# Side-chain changes in a minibinder against bacterial shikimate kinase

This site on bacterial shikimate kinase posed a mixed chemical problem: two tryptophans lay among acidic and basic side chains, so a binder had to cover aromatic rings while leaving polar groups paired or solvated. No assay was performed, and both the structures and the effects on binding were model predictions.

Target sequence: MIILLNGSINSGKSTVAKILKARIGNTAVVEIDTLSEFIDWIPLEESIPINLENAASVTKNLTKRGINVILPYPLSKKDYDFLINDFETLNQKIHVVTLSPELEVALNNRGQRELDDWERDRIKYHYEQGVNCPSFGVIIDNSRQTPQETVNQILDYIK

Starting 63-residue minibinder: MKVIVKNPAIEEEVRALAREVERRLAGGSEDELAREFMRVLKERGYVFTAKFRGERTVFTVYN

Folding the sequences together gives this model.
Amino acid sequence: MIILLNGSINSGKSTVAKILKARIGNTAVVEIDTLSEFIDWIPLEESIPINLENAASVTKNLTKRGINVILPYPLSKKDYDFLINDFETLNQKIHVVTLSPELEVALNNRGQRELDDWERDRIKYHYEQGVNCPSFGVIIDNSRQTPQETVNQILDYIK
Amino acid sequence: MKVIVKNPAIEEEVRALAREVERRLAGGSEDELAREFMRVLKERGYVFTAKFRGERTVFTVYN
């Protein structure tokens, strides 16, 4: 199966993905924004399409071998459409889950790490663009959940 | 852009250069900032990498 794990910066995607991987077993977490790191610097505008295309190829290769894939990424509608259309021919269950904490919760450090000014501006941008409230998939308000509670809710959803 | 400095002996110097680029290109795009900082680092002879991660360029400066 494939799990698209959407959410803004500081929505808890990375922590939730790690726990979810351990609970499901035989699962990979594929960080989409790392899939151009083997290239020297390229502009962001070129890096994003490369990362998404590589993520799709990696996901197909892993699921072909019976490995489940979790893709944590802040999904625009365009990004979602690309991935879903690319996966359409796979014989795979596809789940789409958005972690959607209240903006104020996302802007605070949540007791884990200090956010810099760039990260705070990027979170606001994500909320302005509706990344936290997409028209696709299920939405989980994890403002008052532990990561384990969020994972339990996702596992109930994907049953 | 994010700046990681692996050598404490150059950390203040490198971070000062980063702040100057950010000030000089205030209101510029992430790609404009990264391109200019990369030009400055190359001009000064630093050893570094520049990679895209987390929706921004991450510079790691070694020497």
């Amino acid at each position: 199966m494939i799990i698209l794990l959407n959410g803004s910066i500081n929505s808890g995607k990375s922590t939730v993905a790690k726990i979810l991987k351990a609970r499901i077993g035989n699962t990979a977490v594929v960080e989409i924004d790392t899939l151009s790191e083997f290239i020297d610097w390229i502009p962001l505008e070129e890096s994003i399409p490369i990362n998404l295309e590589n993520a799709a190829s990696v996901t197909k290769n892993l699921t072909k071998r019976g490995i489940n894939v979790i893709l944590p990424y802040p999904l625009s509608k365009k990004d979602y459409d690309f991935l879903i259309n690319d996966f359409e021919t796979l014989n795979q269950k596809i789940h789409v889950v958005t972690l959607s904490p209240e903006l104020e919760v996302a802007l605070n450090n949540r007791g884990q790490r200090e956010l810099d000014d760039w990260e705070r501006d990027r979170i606001k941008y994500h909320y302005e663009q509706g990344v936290n409230c997409p028209s696709f998939g299920v939405i989980i308000d994890n403002s008052r959940q532990t990561p384990q509670e969020t994972v339990n809710q996702i596992l109930d959803y994907i049953k | 852009m994010k700046v990681i400095v692996k050598n404490p002996a150059i950390e203040e110097e490198v971070r000062a250069l980063a702040r100057e680029v950010e000030r000089r290109l205030a209101g510029g795009s992430e790609d404009e900032l990264a391109r200019e900082f990369m030009r400055v680092l190359k001009e000064r002879g630093y050893v570094f990498t520049a990679k895209f991660r987390g929706e921004r360029t991450v510079f790691t400066v070694y020497n």

The binder's second helix and its second and third strands surrounded target Trp41, while binder Glu30, Glu55 and Arg56 met target Trp118. Each trial changed the template, meaning the best binder so far.

## Trial 1: p.Thr57Ser

Binder Thr57, in the third strand, lay against target Trp41 and hydrogen-bonded to it. Serine was expected to make little difference and was not kept. It preserved the bond but lost the packing, perhaps offset by a new backbone hydrogen bond between binder Ala50 and target Trp41.

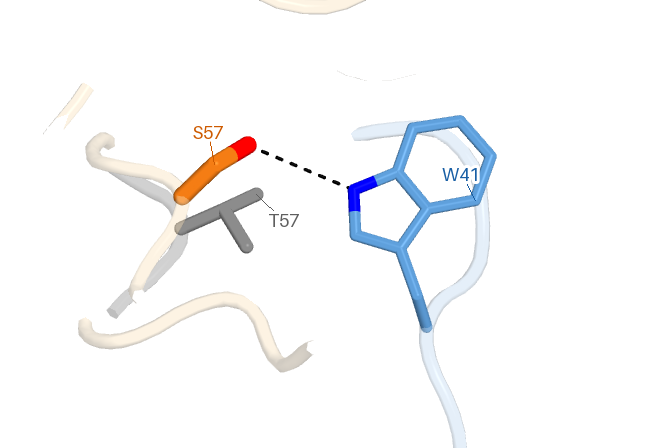
The p.Thr57Ser change beside target Trp41, with the old side chain gray, the new orange and the target blue. Each close-up shows one of several predicted models, with close polar atoms joined by dashes; only those that persist from model to model count as bonds in the text.

## Trial 2: p.Phe52Tyr

In the second strand, binder Phe52 rested on target Leu44 and Ser47. Tyrosine was expected neither to help nor to hurt, so the template stood. It touched the same residues, and its hydroxyl gained no hydrogen bond to the target.

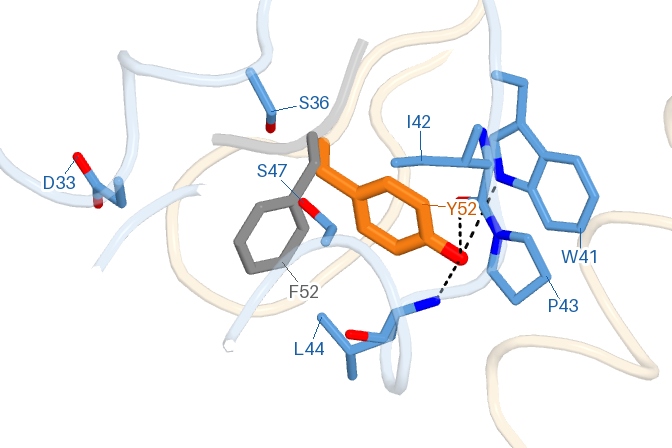
The p.Phe52Tyr change near target Trp41, Leu44 and Ser47.

## Trial 3: p.Glu30Lys, p.Arg35Ala, p.Arg53Glu

Binder helix residues Glu30 and Arg35 touched target Trp118 and Trp41, respectively, while second-strand Arg53 formed a salt bridge with target Glu37. Together the changes were expected to hurt and were dropped. No reliable pose emerged, but Glu53 may have repelled its acidic neighbor.

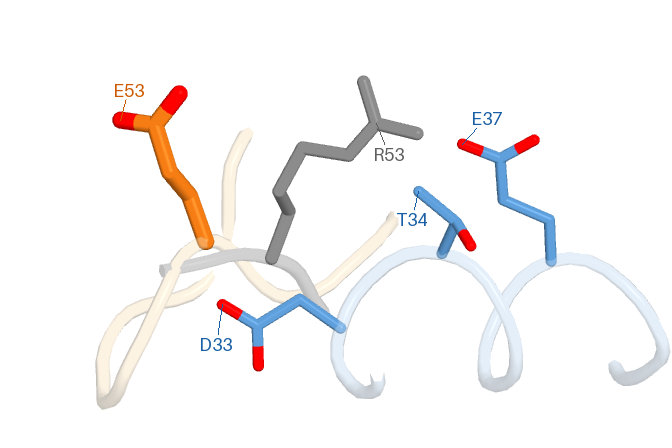
The p.Arg53Glu change near target Asp33, Thr34 and Glu37.

## Trial 4: p.Arg53Asn, p.Thr57Leu

These changes replaced the binder's salt-bridge partner for target Glu37 and its hydrogen-bond partner for target Trp41. The expected effect was neutral, leaving the template in place. An uncertain pose made this weak evidence that either contact was dispensable.

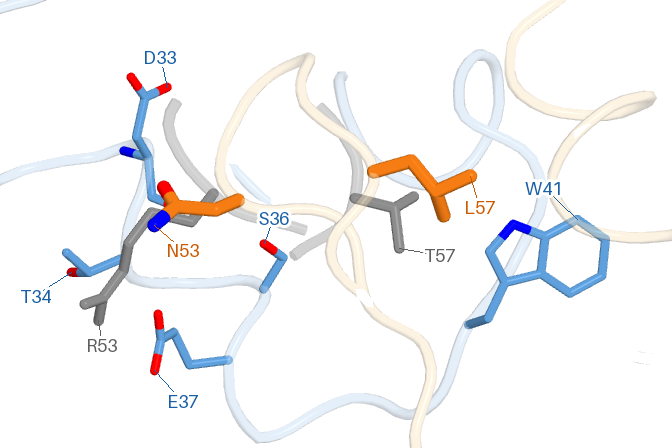
Changes p.Arg53Asn and p.Thr57Leu with target Glu37 and Trp41.

## Trial 5: p.Ala34Trp, p.Lys51Tyr, p.Arg53His

Binder Ala34 faced target Trp41 from the helix, and strand residues Lys51 and Arg53 engaged target Glu37. This set was expected to hurt and was discarded. Its placement was unresolved, though tryptophan might have crowded the space that alanine had occupied.

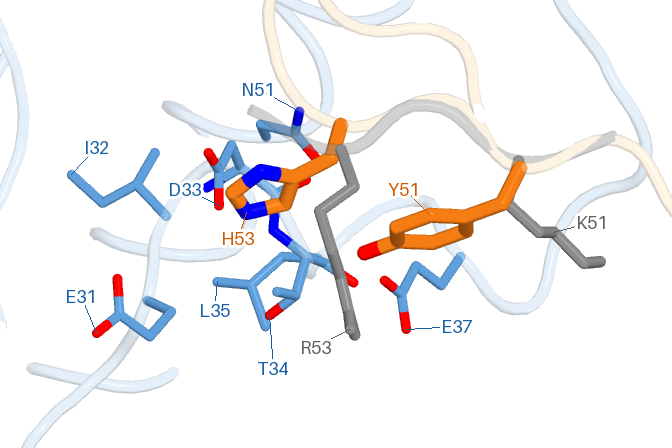
Changes p.Lys51Tyr and p.Arg53His, overlaid on the template's pose, near target Asp33 and Glu37.

## Trial 6: p.Met38Val

Binder Met38 reached from the helix to target Trp41. Little effect was expected from valine, and methionine stayed. The shorter side chain still touched the ring, suggesting that a smaller aliphatic group sufficed.

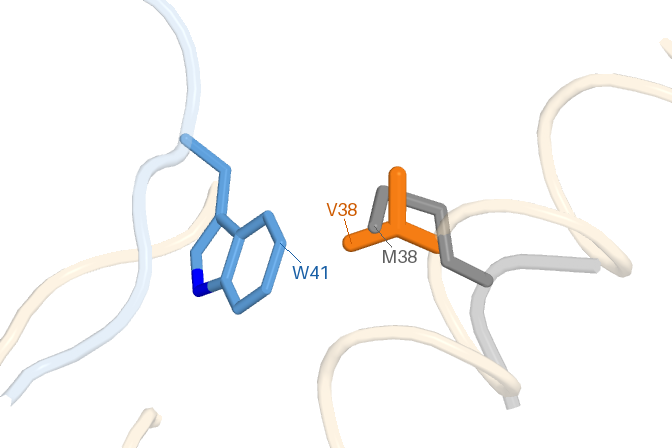
The p.Met38Val change beside target Trp41.

## Trial 7: p.Asp31Val, p.Ala34Tyr, p.Ala50Met

All three original binder residues touched target Trp41, and helical Asp31 also hydrogen-bonded to the backbone of target Leu44. The combination was expected to hurt and was rejected. Without a dependable pose, losing that bond and overfilling the alanine sites remained only possible explanations.

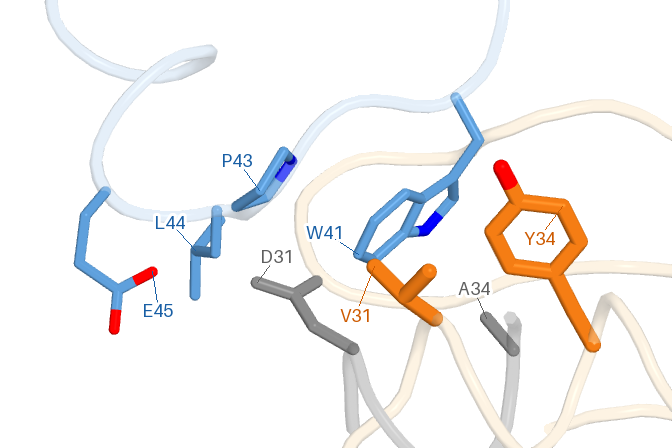
Changes p.Asp31Val and p.Ala34Tyr with target Trp41, Pro43 and Leu44.

## Trial 8: p.Arg53Tyr

Binder Arg53 paired with target Glu37. Tyrosine was expected to perform similarly and was not adopted. It leaned on target Asp33 instead, which may have compensated for the missing salt bridge.

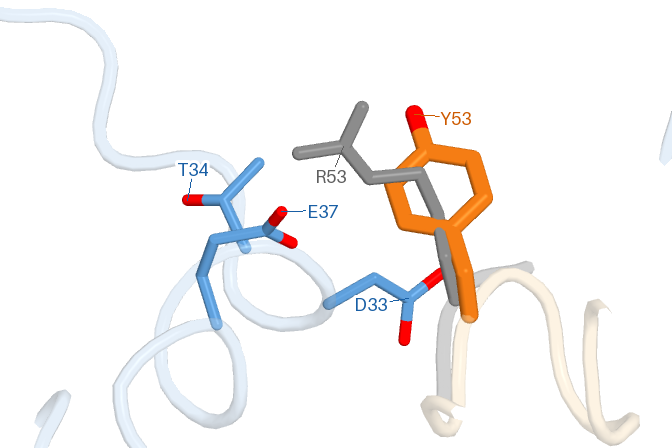
The p.Arg53Tyr change near target Asp33 and Glu37.

## Trial 9: p.Phe52Arg

The binder's Phe52 ring contacted target Leu44 and Ser47. Arginine was expected to help, and it entered the template. It retained both contacts, reached target Trp41 and Pro43, and hydrogen-bonded to the backbone of target Ile42. Its flexible stem and donor-rich tip probably combined packing with a bond that neither aromatic residue had made.

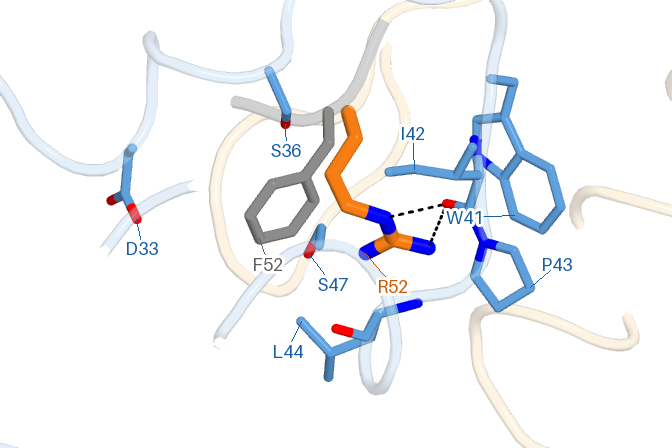
The p.Phe52Arg change near target Trp41, Ile42 and Leu44.

## Trial 10: p.Thr57Ser

With Arg52 installed, binder Thr57 still touched and hydrogen-bonded to target Trp41. Here serine was expected to help and was carried forward. It kept the hydrogen bond, and binder Ala50 gained a backbone bond to target Trp41. Both had also happened in trial 1, so the contacts did not explain why the benefit depended on Arg52.

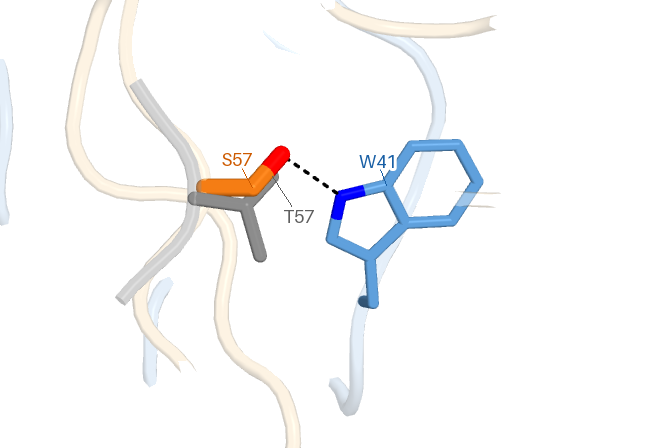
The p.Thr57Ser change beside target Trp41.

## Trial 11: p.Arg53Asn

Binder Arg53 still formed its salt bridge with target Glu37. The expected effect of asparagine was negligible, and the template was unchanged. Its amide hydrogen-bonded to the same glutamate, suggesting that positive charge was optional here.

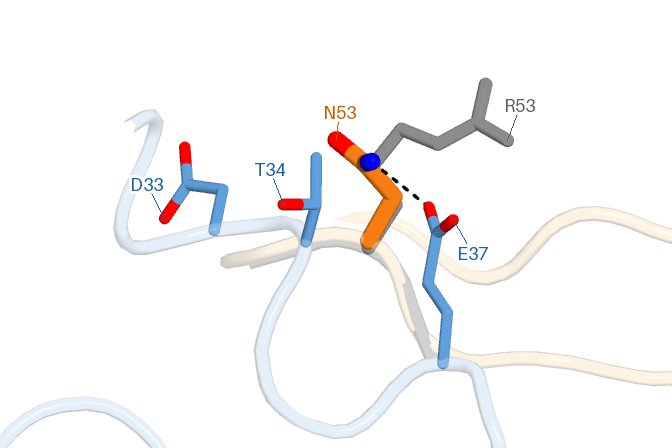
The p.Arg53Asn change near target Asp33 and Glu37.

## Trial 12: p.Lys51His, p.Arg53Asn

Binder Lys51 now only grazed target Glu37 and Trp41, while Arg53 held its salt bridge. The pair was expected to help, and both changes were kept. His51 settled against target Glu37, while Asn53 hydrogen-bonded to that residue and touched target Asp33. The backbone of binder Arg52 also bonded to target Ser36. Since Asn53 alone had been neutral, His51 appeared to supply the benefit, independently or jointly with it.

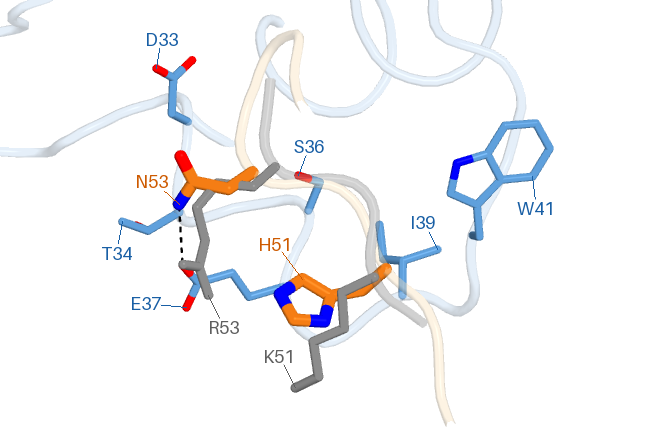
Changes p.Lys51His and p.Arg53Asn with target Asp33, Ser36 and Glu37.

## Trial 13: p.Asp31Phe, p.Asn53Glu

Binder Asp31 touched target Trp41 and Pro43 and bonded to the Leu44 backbone; binder Asn53 engaged target Asp33 and Glu37. These changes were expected to hurt greatly and were dropped. The pose was unreliable, but phenylalanine's inability to replace the hydrogen bond and glutamate's repulsion from nearby acids were plausible causes.

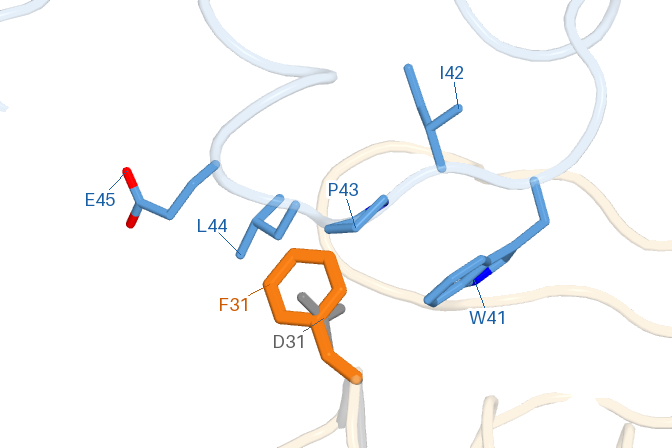
The p.Asp31Phe change, overlaid on the template's pose, near target Trp41, Pro43 and Leu44.

## Trial 14: p.Gly54Gln, p.Ser57Val, p.Val61Ile

Binder loop residue Gly54 shared a backbone hydrogen bond with target Asp33. In the third strand, Ser57 bonded to target Trp41 and Val61 made no lasting contact. Expected to hurt severely, the set was rejected. No trustworthy pose resulted; the loop may have needed glycine's flexibility, and valine lacked serine's hydroxyl.

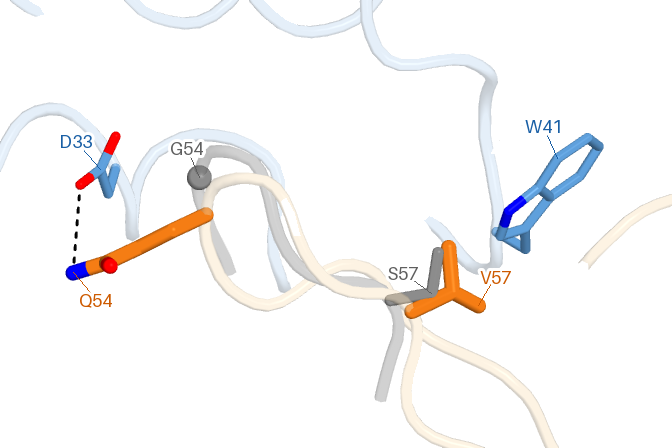
Changes p.Gly54Gln and p.Ser57Val with target Asp33 and Trp41.

## Trial 15: p.Glu30Lys, p.Arg35Leu, p.Lys42Glu

Along the binder helix, Glu30 brushed target Trp118, Arg35 lay on target Trp41, and Lys42 had no stable target partner. The three changes were expected to help and joined the template. Lys30 rested on target Trp118 and formed a salt bridge with target Asp121, Leu35 covered target Trp41, and Glu42 remained unengaged. Binder Arg52 and Gly54 gained backbone hydrogen bonds to target Glu37 and Ser36, respectively.

Better charge matching plausibly contributed, but no change was isolated, and Lys30 had also appeared in the unfavorable trial 3.

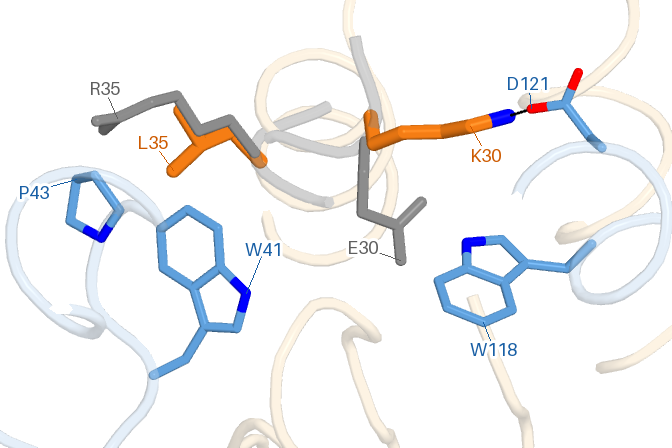
Changes p.Glu30Lys and p.Arg35Leu with target Trp41, Trp118 and Asp121.

## Trial 16: p.Lys30Tyr, p.Arg56Glu

Binder Lys30 and third-strand Arg56 both touched target Trp118, pairing with target Asp121 and Asp116, respectively. Replacing them was expected to hurt, so both stayed. Tyr30 contacted target Trp118 and Arg122 and bonded to the former's backbone, whereas Glu56 found no steady partner. Tyrosine's contacts apparently could not offset two lost salt bridges.

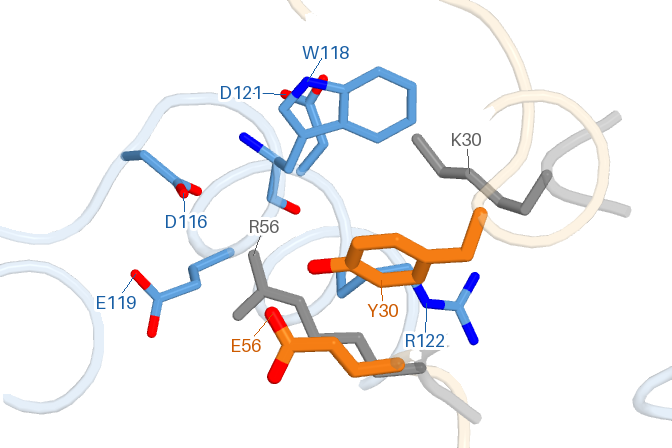
Changes p.Lys30Tyr and p.Arg56Glu with target Asp116, Trp118 and Asp121.

## Trial 17: p.Met38Trp, p.Arg56Leu

Binder Met38 touched target Trp41, and binder Arg56 engaged target Asp116 and Trp118. This pair was expected to hurt substantially and was discarded. Trp38 still met target Trp41, but Leu56 lost contact, and the Lys30 salt bridge and two backbone bonds disappeared. Removing arginine or adding bulk may have loosened the wider interface.

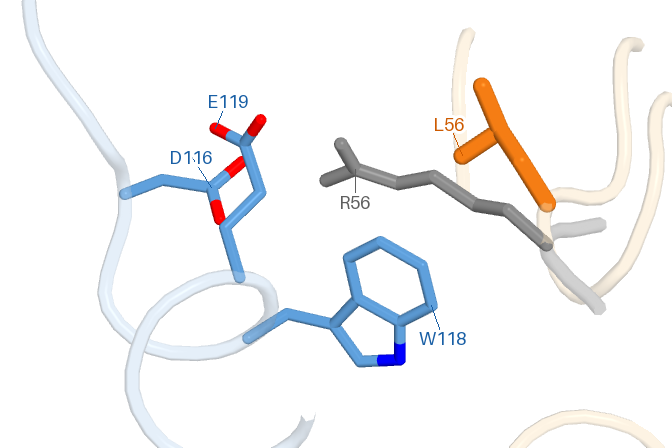
The p.Arg56Leu change near target Asp116 and Trp118.

## Trial 18: p.Met38Phe, p.His51Asp, p.Asn53His

Binder Met38 lay against target Trp41, while binder His51 and Asn53 met target Glu37. The changes were expected to hurt badly, and the template stood. Phe38 lost contact, Asp51 only skimmed the target, and His53 touched target Glu37 without a hydrogen bond. Lost packing and another acid near that glutamate were likely contributors.

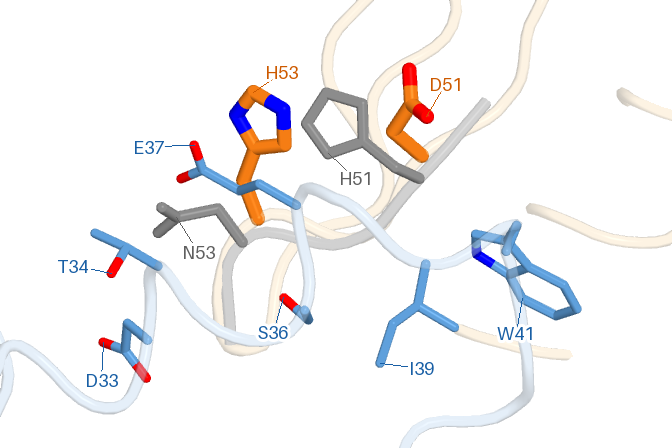
Changes p.His51Asp and p.Asn53His with target Glu37, Ile39 and Trp41.

## The resulting design

The best design came from trial 15 and carried p.Glu30Lys, p.Arg35Leu, p.Lys42Glu, p.Lys51His, p.Phe52Arg, p.Arg53Asn and p.Thr57Ser. Together these were expected to help greatly relative to the start, and the interface was confidently predicted.

Final sequence: MKVIVKNPAIEEEVRALAREVERRLAGGSKDELALEFMRVLEERGYVFTAHRNGERSVFTVYN

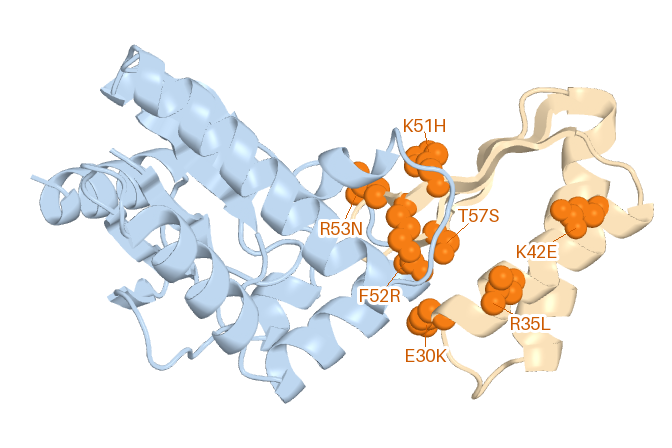
The final complex, with the target pale blue, the binder pale orange and changed side chains as orange spheres.

## What the predictions favored

Around target Trp41, the predictions favored a binder with small residues at 34 and 50, aliphatic side chains at 35 and 38, and serine at 57 when accompanied by Arg52. Binder Asp31 and Arg52 tied this region to the target backbone through hydrogen bonds.

Along target Asp33 and Glu37, the preferred binder combined His51, Asn53 and Gly54, using packing and hydrogen bonds without a salt bridge. Around target Trp118, it matched charges: binder Lys30, Arg56 and Glu55 paired with target Asp121, Asp116 and Arg122, respectively, although Glu55 was never varied.

The predictions disfavored binders with acids at 51 or 53, aromatic bulk at 34 or 38, or replacements for Asp31, Gly54 or Arg56. Each of these cautions came from combined changes, so individual responsibility remained uncertain.